The surface this binder covers, on a PWI domain-containing protein from leotiomyceta, is mostly helical: a patch of valine, leucine and phenylalanine side chains bordered by acidic residues, together with part of the N-terminal helix. The binder is an 83-residue helical minibinder. All structures and outcomes here come from computation, and none from an experiment.

Target sequence: MAANVDAKLLKQTKFPPEFNTKVDMNKVNIEVMKKWIAGKISDILGNEDDVVIELCFNLLEGSRFPNIKHLQIQLTGFLDKDTPKFCKDLWSLCISAQSNPQGVPKELLEAKKLELMQEKVAIISAGLFEEYLY

Starting binder: SSELSRLFDEVLDLFERLDRRGMFPSEELRRFFARWARRIRRMRRRLRRGLLDEEERRKVRRIAKRLKRFLERIERRVEEAEQ

A model of the two together, with the target as the first chain:
Amino acid sequence: MAANVDAKLLKQTKFPPEFNTKVDMNKVNIEVMKKWIAGKISDILGNEDDVVIELCFNLLEGSRFPNIKHLQIQLTGFLDKDTPKFCKDLWSLCISAQSNPQGVPKELLEAKKLELMQEKVAIISAGLFEEYLY
Amino acid sequence: SSELSRLFDEVLDLFERLDRRGMFPSEELRRFFARWARRIRRMRRRLRRGLLDEEERRKVRRIAKRLKRFLERIERRVEEAEQ
Repeated sequence: MAANVDAKLLKQTKFPPEFNTKVDMNKVNIEVMKKWIAGKISDILGNEDDVVIELCFNLLEGSRFPNIKHLQIQLTGFLDKDTPKFCKDLWSLCISAQSNPQGVPKELLEAKKLELMQEKVAIISAGLFEEYLY
Repeated sequence: SSELSRLFDEVLDLFERLDRRGMFPSEELRRFFARWARRIRRMRRRLRRGLLDEEERRKVRRIAKRLKRFLERIERRVEEAEQ
């Protein structure tokens, strides 16, 4: 019964061509992706919705090679009209991530570099202040 | 308090109905809602024992309402496909 519904929806849904690209989640920094997912779903829903966020984490982590088409179909009941764009953006980031040795999508890499630079500046500034304080 | 308890019961009844009828689109999704059903049973027990403060009651109410909406959408989607 439920399998027939998914098969019908898969046939009726037009997916972006990049959904045919395989992603190896072992090459993706999952913690970076989880942060992006939680932020994006919170933006879409207007609140931090633990249920939808956990659902997305489970669907993405449930396989080494996730099926993004099935993931989109399963999320549609929860993100409604925002689901196709969310899934397209998610998959594009995953594809980018697996091409990067760090597993971080290039689109998010500048934000990560800035975070690390700010951390280094704070440590250096604290050290300089201690040197001046006799 | 009795409204939140009834909401928990509604979520659990709906999950059990969908599970019995095999209406979940995948085993992964069924397991996801089964985990939440267990959490709801724990929240219901804590509510009955007076162990939830007002902030906790508000949080679990939002969770239960979201779960109910998701389970109802699954049921409607399957019923519409079957006509």

At the start, binder helices 2 and 3 lay Phe32, Phe33, Trp36, Leu67 and Phe70 over the target's Val51, Val52, Leu55 and Phe78, while basic side chains pair with the acidic border. Each mutant is compared with the reference, the best design so far.

Is p.Ser26Leu favourable or unfavourable for binding? It is predicted to be strongly unfavourable. Ser26, in a binder loop, only grazes target Gln74, yet the mutant cannot be placed reliably on the target. So slight a contact does not explain the loss.

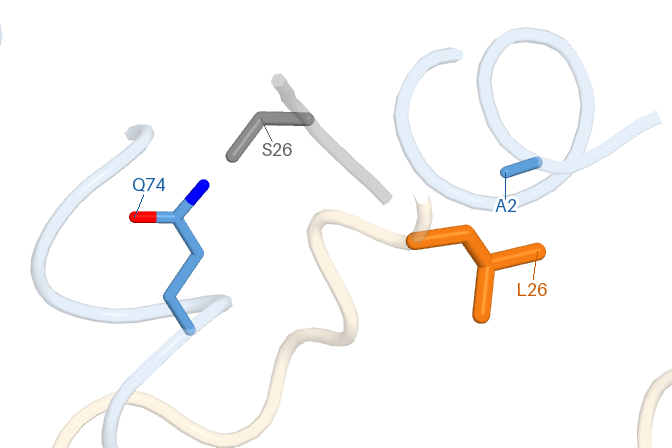
The p.Ser26Leu mutant laid onto the earlier pose, with the old side chain in gray, the new one in orange, and target Ala2 and Gln74 in blue. Each close-up shows one of several predicted models, with close polar atoms joined by dashes; only those that persist from model to model count as bonds in the text.

Could p.Phe32Tyr with p.Glu82Met cost the binder some of its grip? Yes, the predicted grip loosens greatly. In the reference, Phe32 on helix 2 rests against target Val51, Glu54 and Leu55, and Glu82 on helix 3 against target Met1. No dependable pose emerges for the mutant. A hydroxyl may be costly to bury here, but either mutation could be responsible.

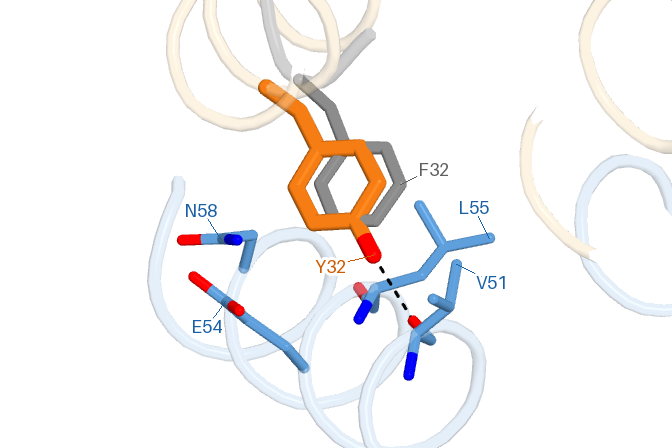
The p.Phe32Tyr mutation beside target Val51, Glu54, Leu55 and Asn58.

Would p.Phe32Glu with p.Arg73Tyr count as affinity-maturing? No, it erodes predicted affinity, and the pose becomes uncertain. The original Arg73, on binder helix 3, hydrogen-bonds to the backbone of target Gly77 and pairs with target Asp80, a salt bridge tyrosine cannot make. Binder Glu32 would also put a charge by a hydrophobic patch and target Glu54, plausibly a poor match.

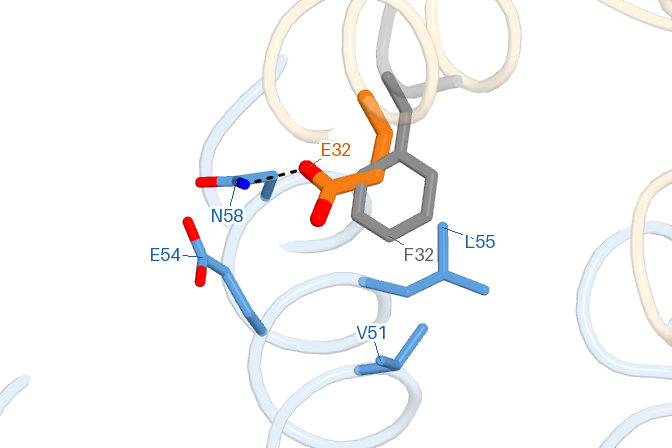
The p.Phe32Glu mutation beside target Val51, Glu54, Leu55 and Asn58.

How does binding shift, if at all, with p.Leu29Phe and p.Phe32Leu? It shifts sharply downward in the prediction. Binder Leu29 lightly touches target Leu55, which Phe32 also contacts. The swap moves the aromatic ring one turn along helix 2 and leaves no trustworthy pose, suggesting that shape matters as well as hydrophobicity.

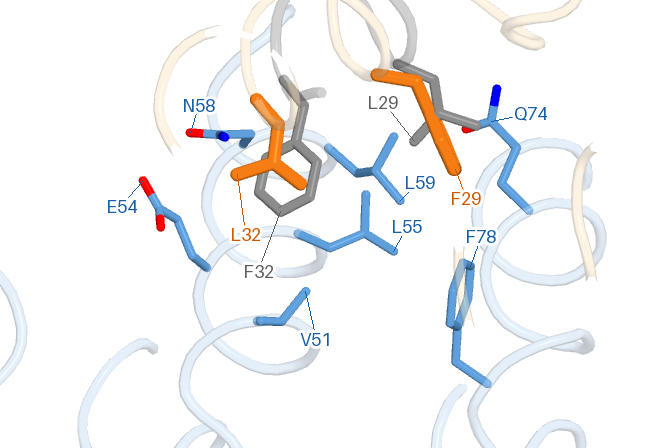
The p.Leu29Phe and p.Phe32Leu mutations with target residues including Val51, Leu55 and Phe78.

Which bin fits p.Glu28Leu: stronger binder, weaker binder or no change? Stronger binder, as modelled, and it becomes the reference. Glu28 on binder helix 2 only brushes target Asn58, Leu59 and Gly62, whereas leucine settles against Asn58. Better packing, or one less negative charge near an acidic surface, may account for the gain.

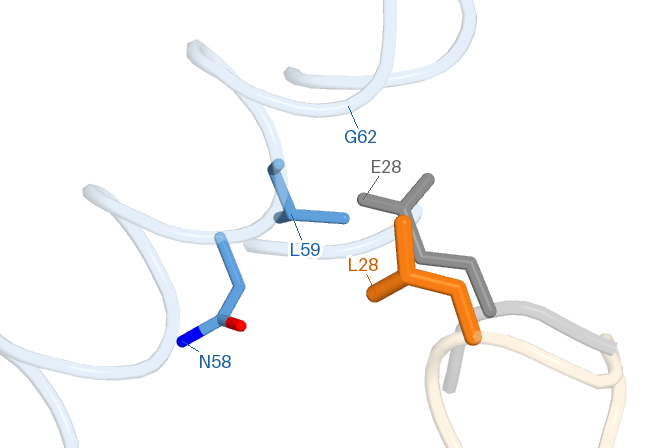
The p.Glu28Leu mutation beside target Asn58, Leu59 and Gly62.

Imagine a mutant differing from the reference only by p.Leu28Glu and p.Glu82Gln. How would its affinity compare? Predicted affinity is lower. Binder residue 28 gives up its packing against target Asn58 and merely skims Gly62, while residue 82 loses contact with target Met1. This fits the preference for leucine, although the glutamine may contribute.

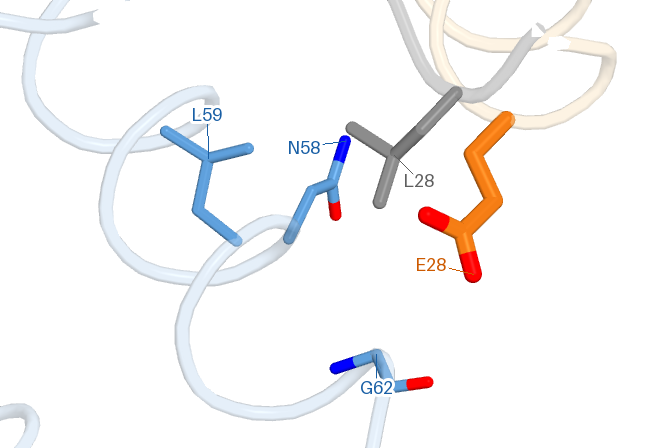
The p.Leu28Glu mutation beside target Asn58, Leu59 and Gly62.

Is p.Leu29Phe with p.Arg39Val favourable or unfavourable? It is computed to be very unfavourable, with no reliable pose. Valine cannot keep the salt bridge from Arg39, on binder helix 2, to target Glu54. Phenylalanine may also be too bulky where Leu29 grazes target Leu55 and Gln74.

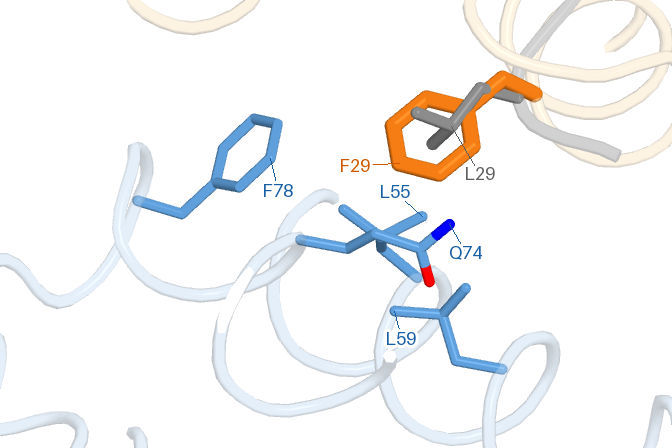
The p.Leu29Phe mutation beside target Leu55, Leu59, Gln74 and Phe78.

Could p.Leu28Arg with p.Arg62Glu loosen the binder's grip? Yes, the modelled grip is far looser. Binder Arg28 still lies against target Asn58 and adds Gly62, residue 62 on helix 3 loses only a faint touch on target Asn47, and binder Phe32 and Trp36 even gain contacts. The contacts do not explain the result, though the acidic surface might repel binder Glu62.

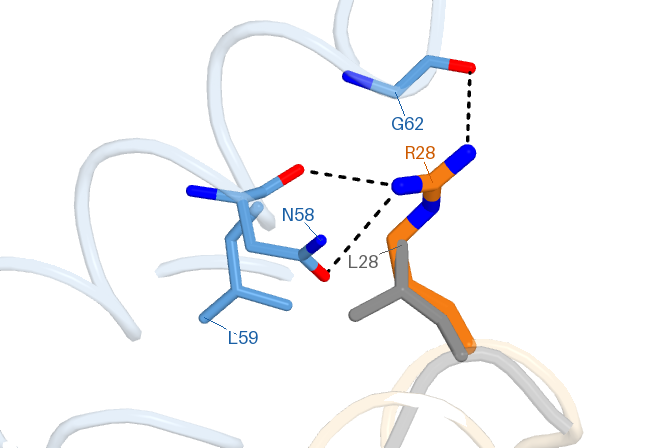
The p.Leu28Arg mutation beside target Asn58, Leu59 and Gly62.

Would p.Arg39Pro with p.Ala81Gly mature affinity? No, predicted affinity erodes severely, and the binder's placement is unresolved. The mutations remove the side chains that bridge to target Glu54 and, from helix 3, touch target Val5. Proline and glycine both tend to destabilize helices, so the fold may suffer too.

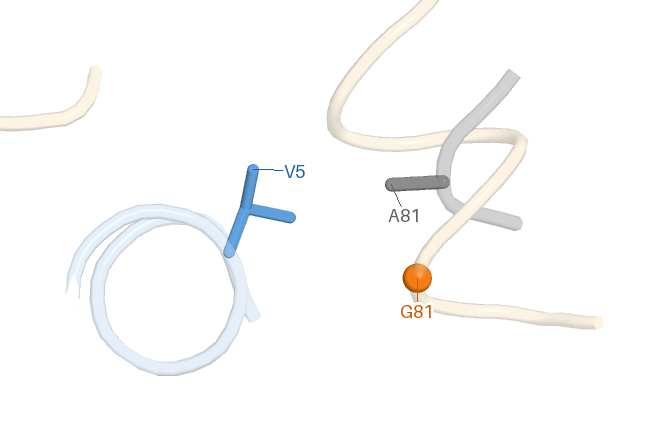
The p.Ala81Gly mutation beside target Val5.

Which way, if any, does binding shift with p.Phe70Tyr and p.Ala81Asp? Predicted binding shifts upward, and both mutations join the reference. On binder helix 3, Tyr70 keeps the ring's contacts with target Val51, Val52 and Phe78 and adds a hydrogen bond to Asp49. Binder Asp81 stays against target Val5 and gains a salt bridge to Lys8. Elsewhere, binder Arg66 gains hydrogen bonds while Lys59 loses its bridge to target Asp50. Each mutation adds a polar partner without giving up packing, so either may be helping.

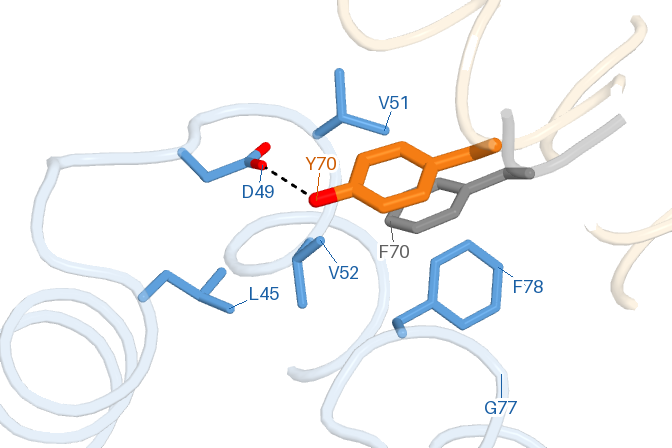
The p.Phe70Tyr mutation with target residues including Asp49, Val51, Val52 and Phe78.

Does p.Phe32Met with p.Arg66Trp give a stronger binder, a weaker one or no change? A much weaker one is predicted, with no convincing pose. Binder residue 32 loses its ring. On helix 3, Arg66 hydrogen-bonds to target Asn47 and the Glu48 backbone and lies against Asp49, an acidic loop that probably suits arginine better than tryptophan.

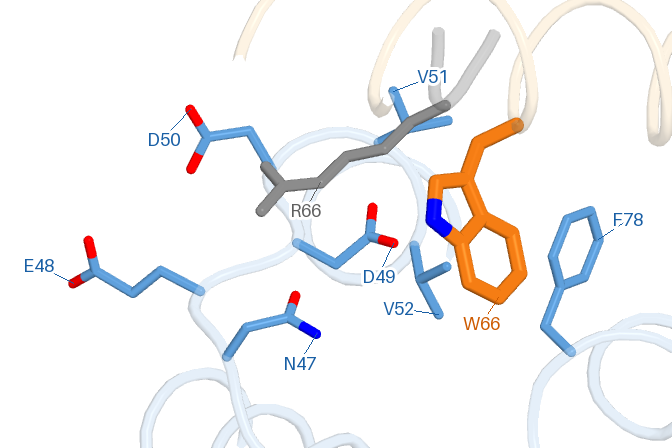
The p.Arg66Trp mutation with target residues including Asn47, Glu48 and Asp49.

Suppose the reference changes only by p.Trp36Tyr and p.Asp81Ile. How would affinity compare? It is expected to be far lower. On helix 2, Tyr36 keeps tryptophan's contacts with target Val51 and Glu54 and adds a hydrogen bond to Glu54, but binder Arg39 loses its bridge to that residue. Binder Ile81 trades the bridge to target Lys8 for packing against Leu9. The lost charge pairs may outweigh the gains.

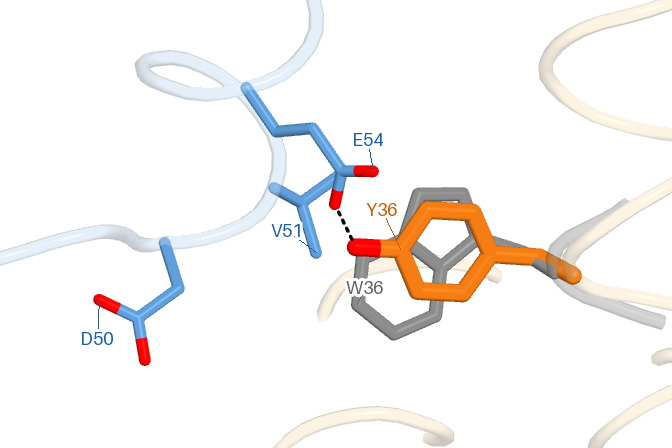
The p.Trp36Tyr mutation beside target Asp50, Val51 and Glu54.

Is p.Arg39Ser favourable or unfavourable for binding? It is predicted to be highly unfavourable. The short serine makes no lasting target contact where arginine pairs with target Glu54. This mutation stands alone, so it shows that binder Arg39 matters, probably through that salt bridge.

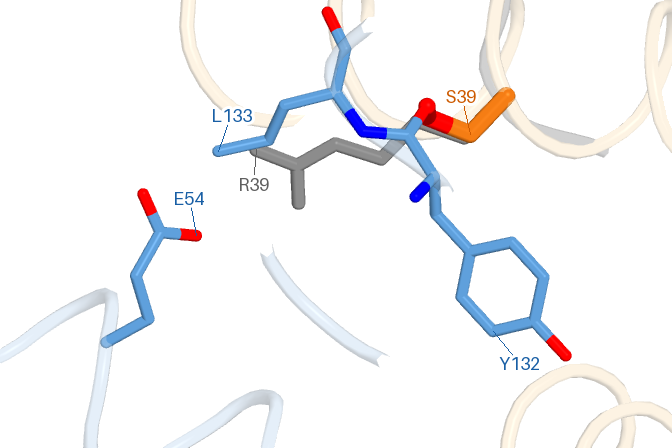
The p.Arg39Ser mutation beside target Glu54, Tyr132 and Leu133.

Could p.Leu67His with p.Tyr70Arg cost some grip? Yes, the computed grip loosens drastically, and no reliable pose remains. Binder Leu67 and Tyr70 both cover target Val51 from helix 3, and more polar replacements likely suit that hydrophobic spot poorly.

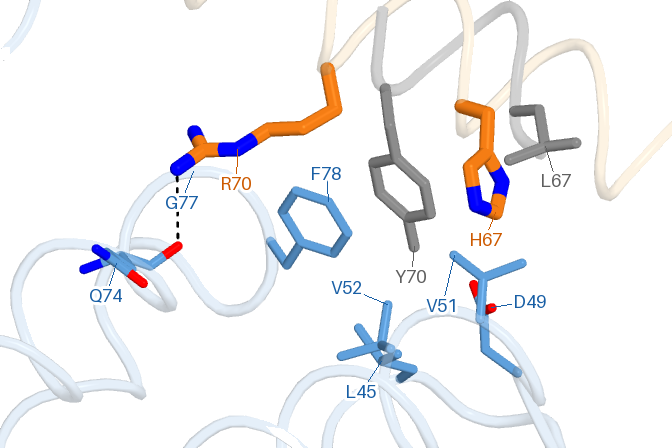
The p.Leu67His and p.Tyr70Arg mutations with target residues including Asp49, Val51 and Phe78.

Would p.Tyr70Arg with p.Arg73Ser be affinity-maturing? No, modelled affinity falls. Binder Arg70 pairs with target Asp49 and still meets Val52 and Phe78, but leaves Val51. Binder Ser73 loses arginine's bonds to target Gly77 and Asp80. The new salt bridge apparently cannot offset these losses.

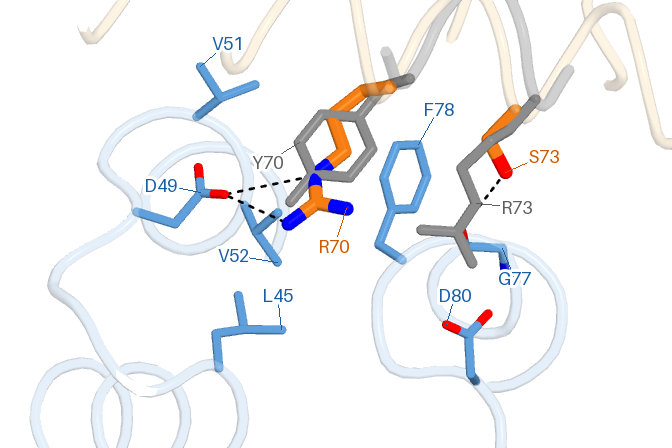
The p.Tyr70Arg and p.Arg73Ser mutations with target residues including Asp49, Val51, Gly77 and Asp80.

How, if at all, does binding shift with p.Leu29Met and p.Arg73Tyr? It is predicted to shift upward, and both mutations are carried forward. Binder Met29 keeps contact with target Leu55 and exchanges Phe78 for Gln74. Binder Tyr73 lies against target Gly77, giving up arginine's hydrogen bond and salt bridge. Among other adjustments, binder Ile63 meets target Val51 and binder Lys59 regains target Asp50. A flexible methionine and a ring over glycine may fit better, but their effects cannot be separated.

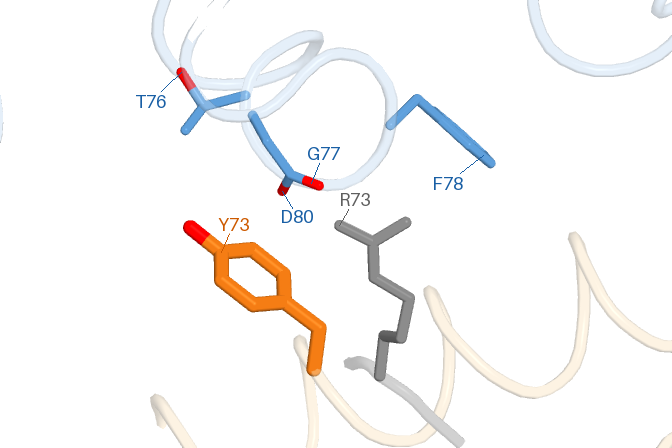
The p.Arg73Tyr mutation beside target Thr76, Gly77, Phe78 and Asp80.

Where does p.Ser26Thr with p.Ile74Gln belong: stronger binder, weaker binder or no change? Stronger binder, by prediction, and it becomes the reference. Neither original residue holds a steady target contact. Thr26 in the binder loop just reaches target Gln74, and the binder's own Gln74, on helix 3, grazes target Ala2. Binder Phe33 regains contact with target Phe78 while a few other contacts lapse, leaving no clear explanation for the gain.

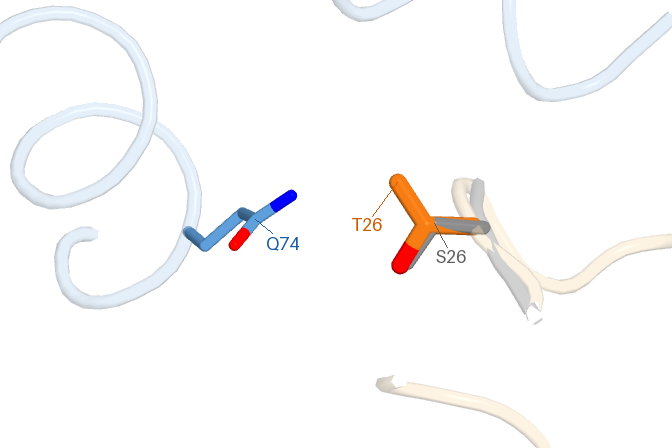
The p.Ser26Thr mutation beside target Gln74.

This last reference is the best design overall and is predicted to bind far better than the start. It carries p.Ser26Thr, p.Glu28Leu, p.Leu29Met, p.Phe70Tyr, p.Arg73Tyr, p.Ile74Gln and p.Ala81Asp.

Final binder: SSELSRLFDEVLDLFERLDRRGMFPTELMRRFFARWARRIRRMRRRLRRGLLDEEERRKVRRIAKRLKRYLEYQERRVEEDEQ

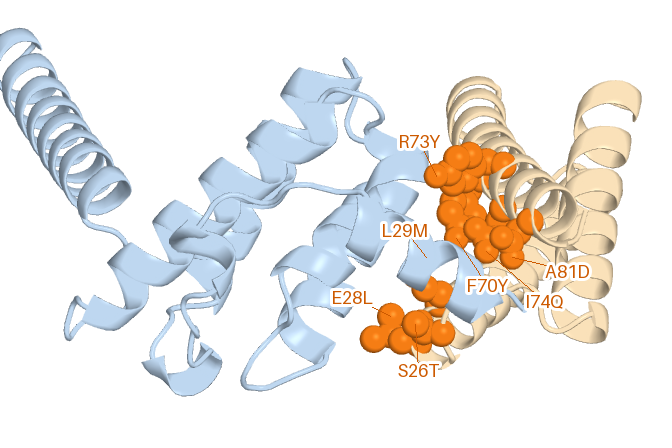
The final complex, with the target in pale blue, the binder in pale orange and the side chains that differ from the start as orange spheres.

The predictions favour a hydrophobic centre with a charge-matched rim. In the centre, binder Phe32, Phe33, Trp36 and Tyr70 supply rings, and Met29, Ile63 and Leu67 further nonpolar bulk, over target Val51, Leu55 and Phe78. Binder Tyr73 covers target Gly77. On the rim, binder Arg35 and Arg39 pair with target Glu54, and binder Lys59, Arg66, Arg69 and Arg77 with target Asp50, Asp49, Asp80 and Asp6 respectively. Binder Asp81 meets target Lys8.

The clearest predicted preferences, from single mutations, are for arginine over serine at binder position 39, leucine over glutamate at 28, and a small polar residue over leucine at 26. With less certainty, the paired mutations argue against replacing binder Phe32, Trp36 or Arg66, placing phenylalanine at 29, histidine at 67 or arginine at 70, adding an acid at 62, or putting proline or glycine into the contact helices.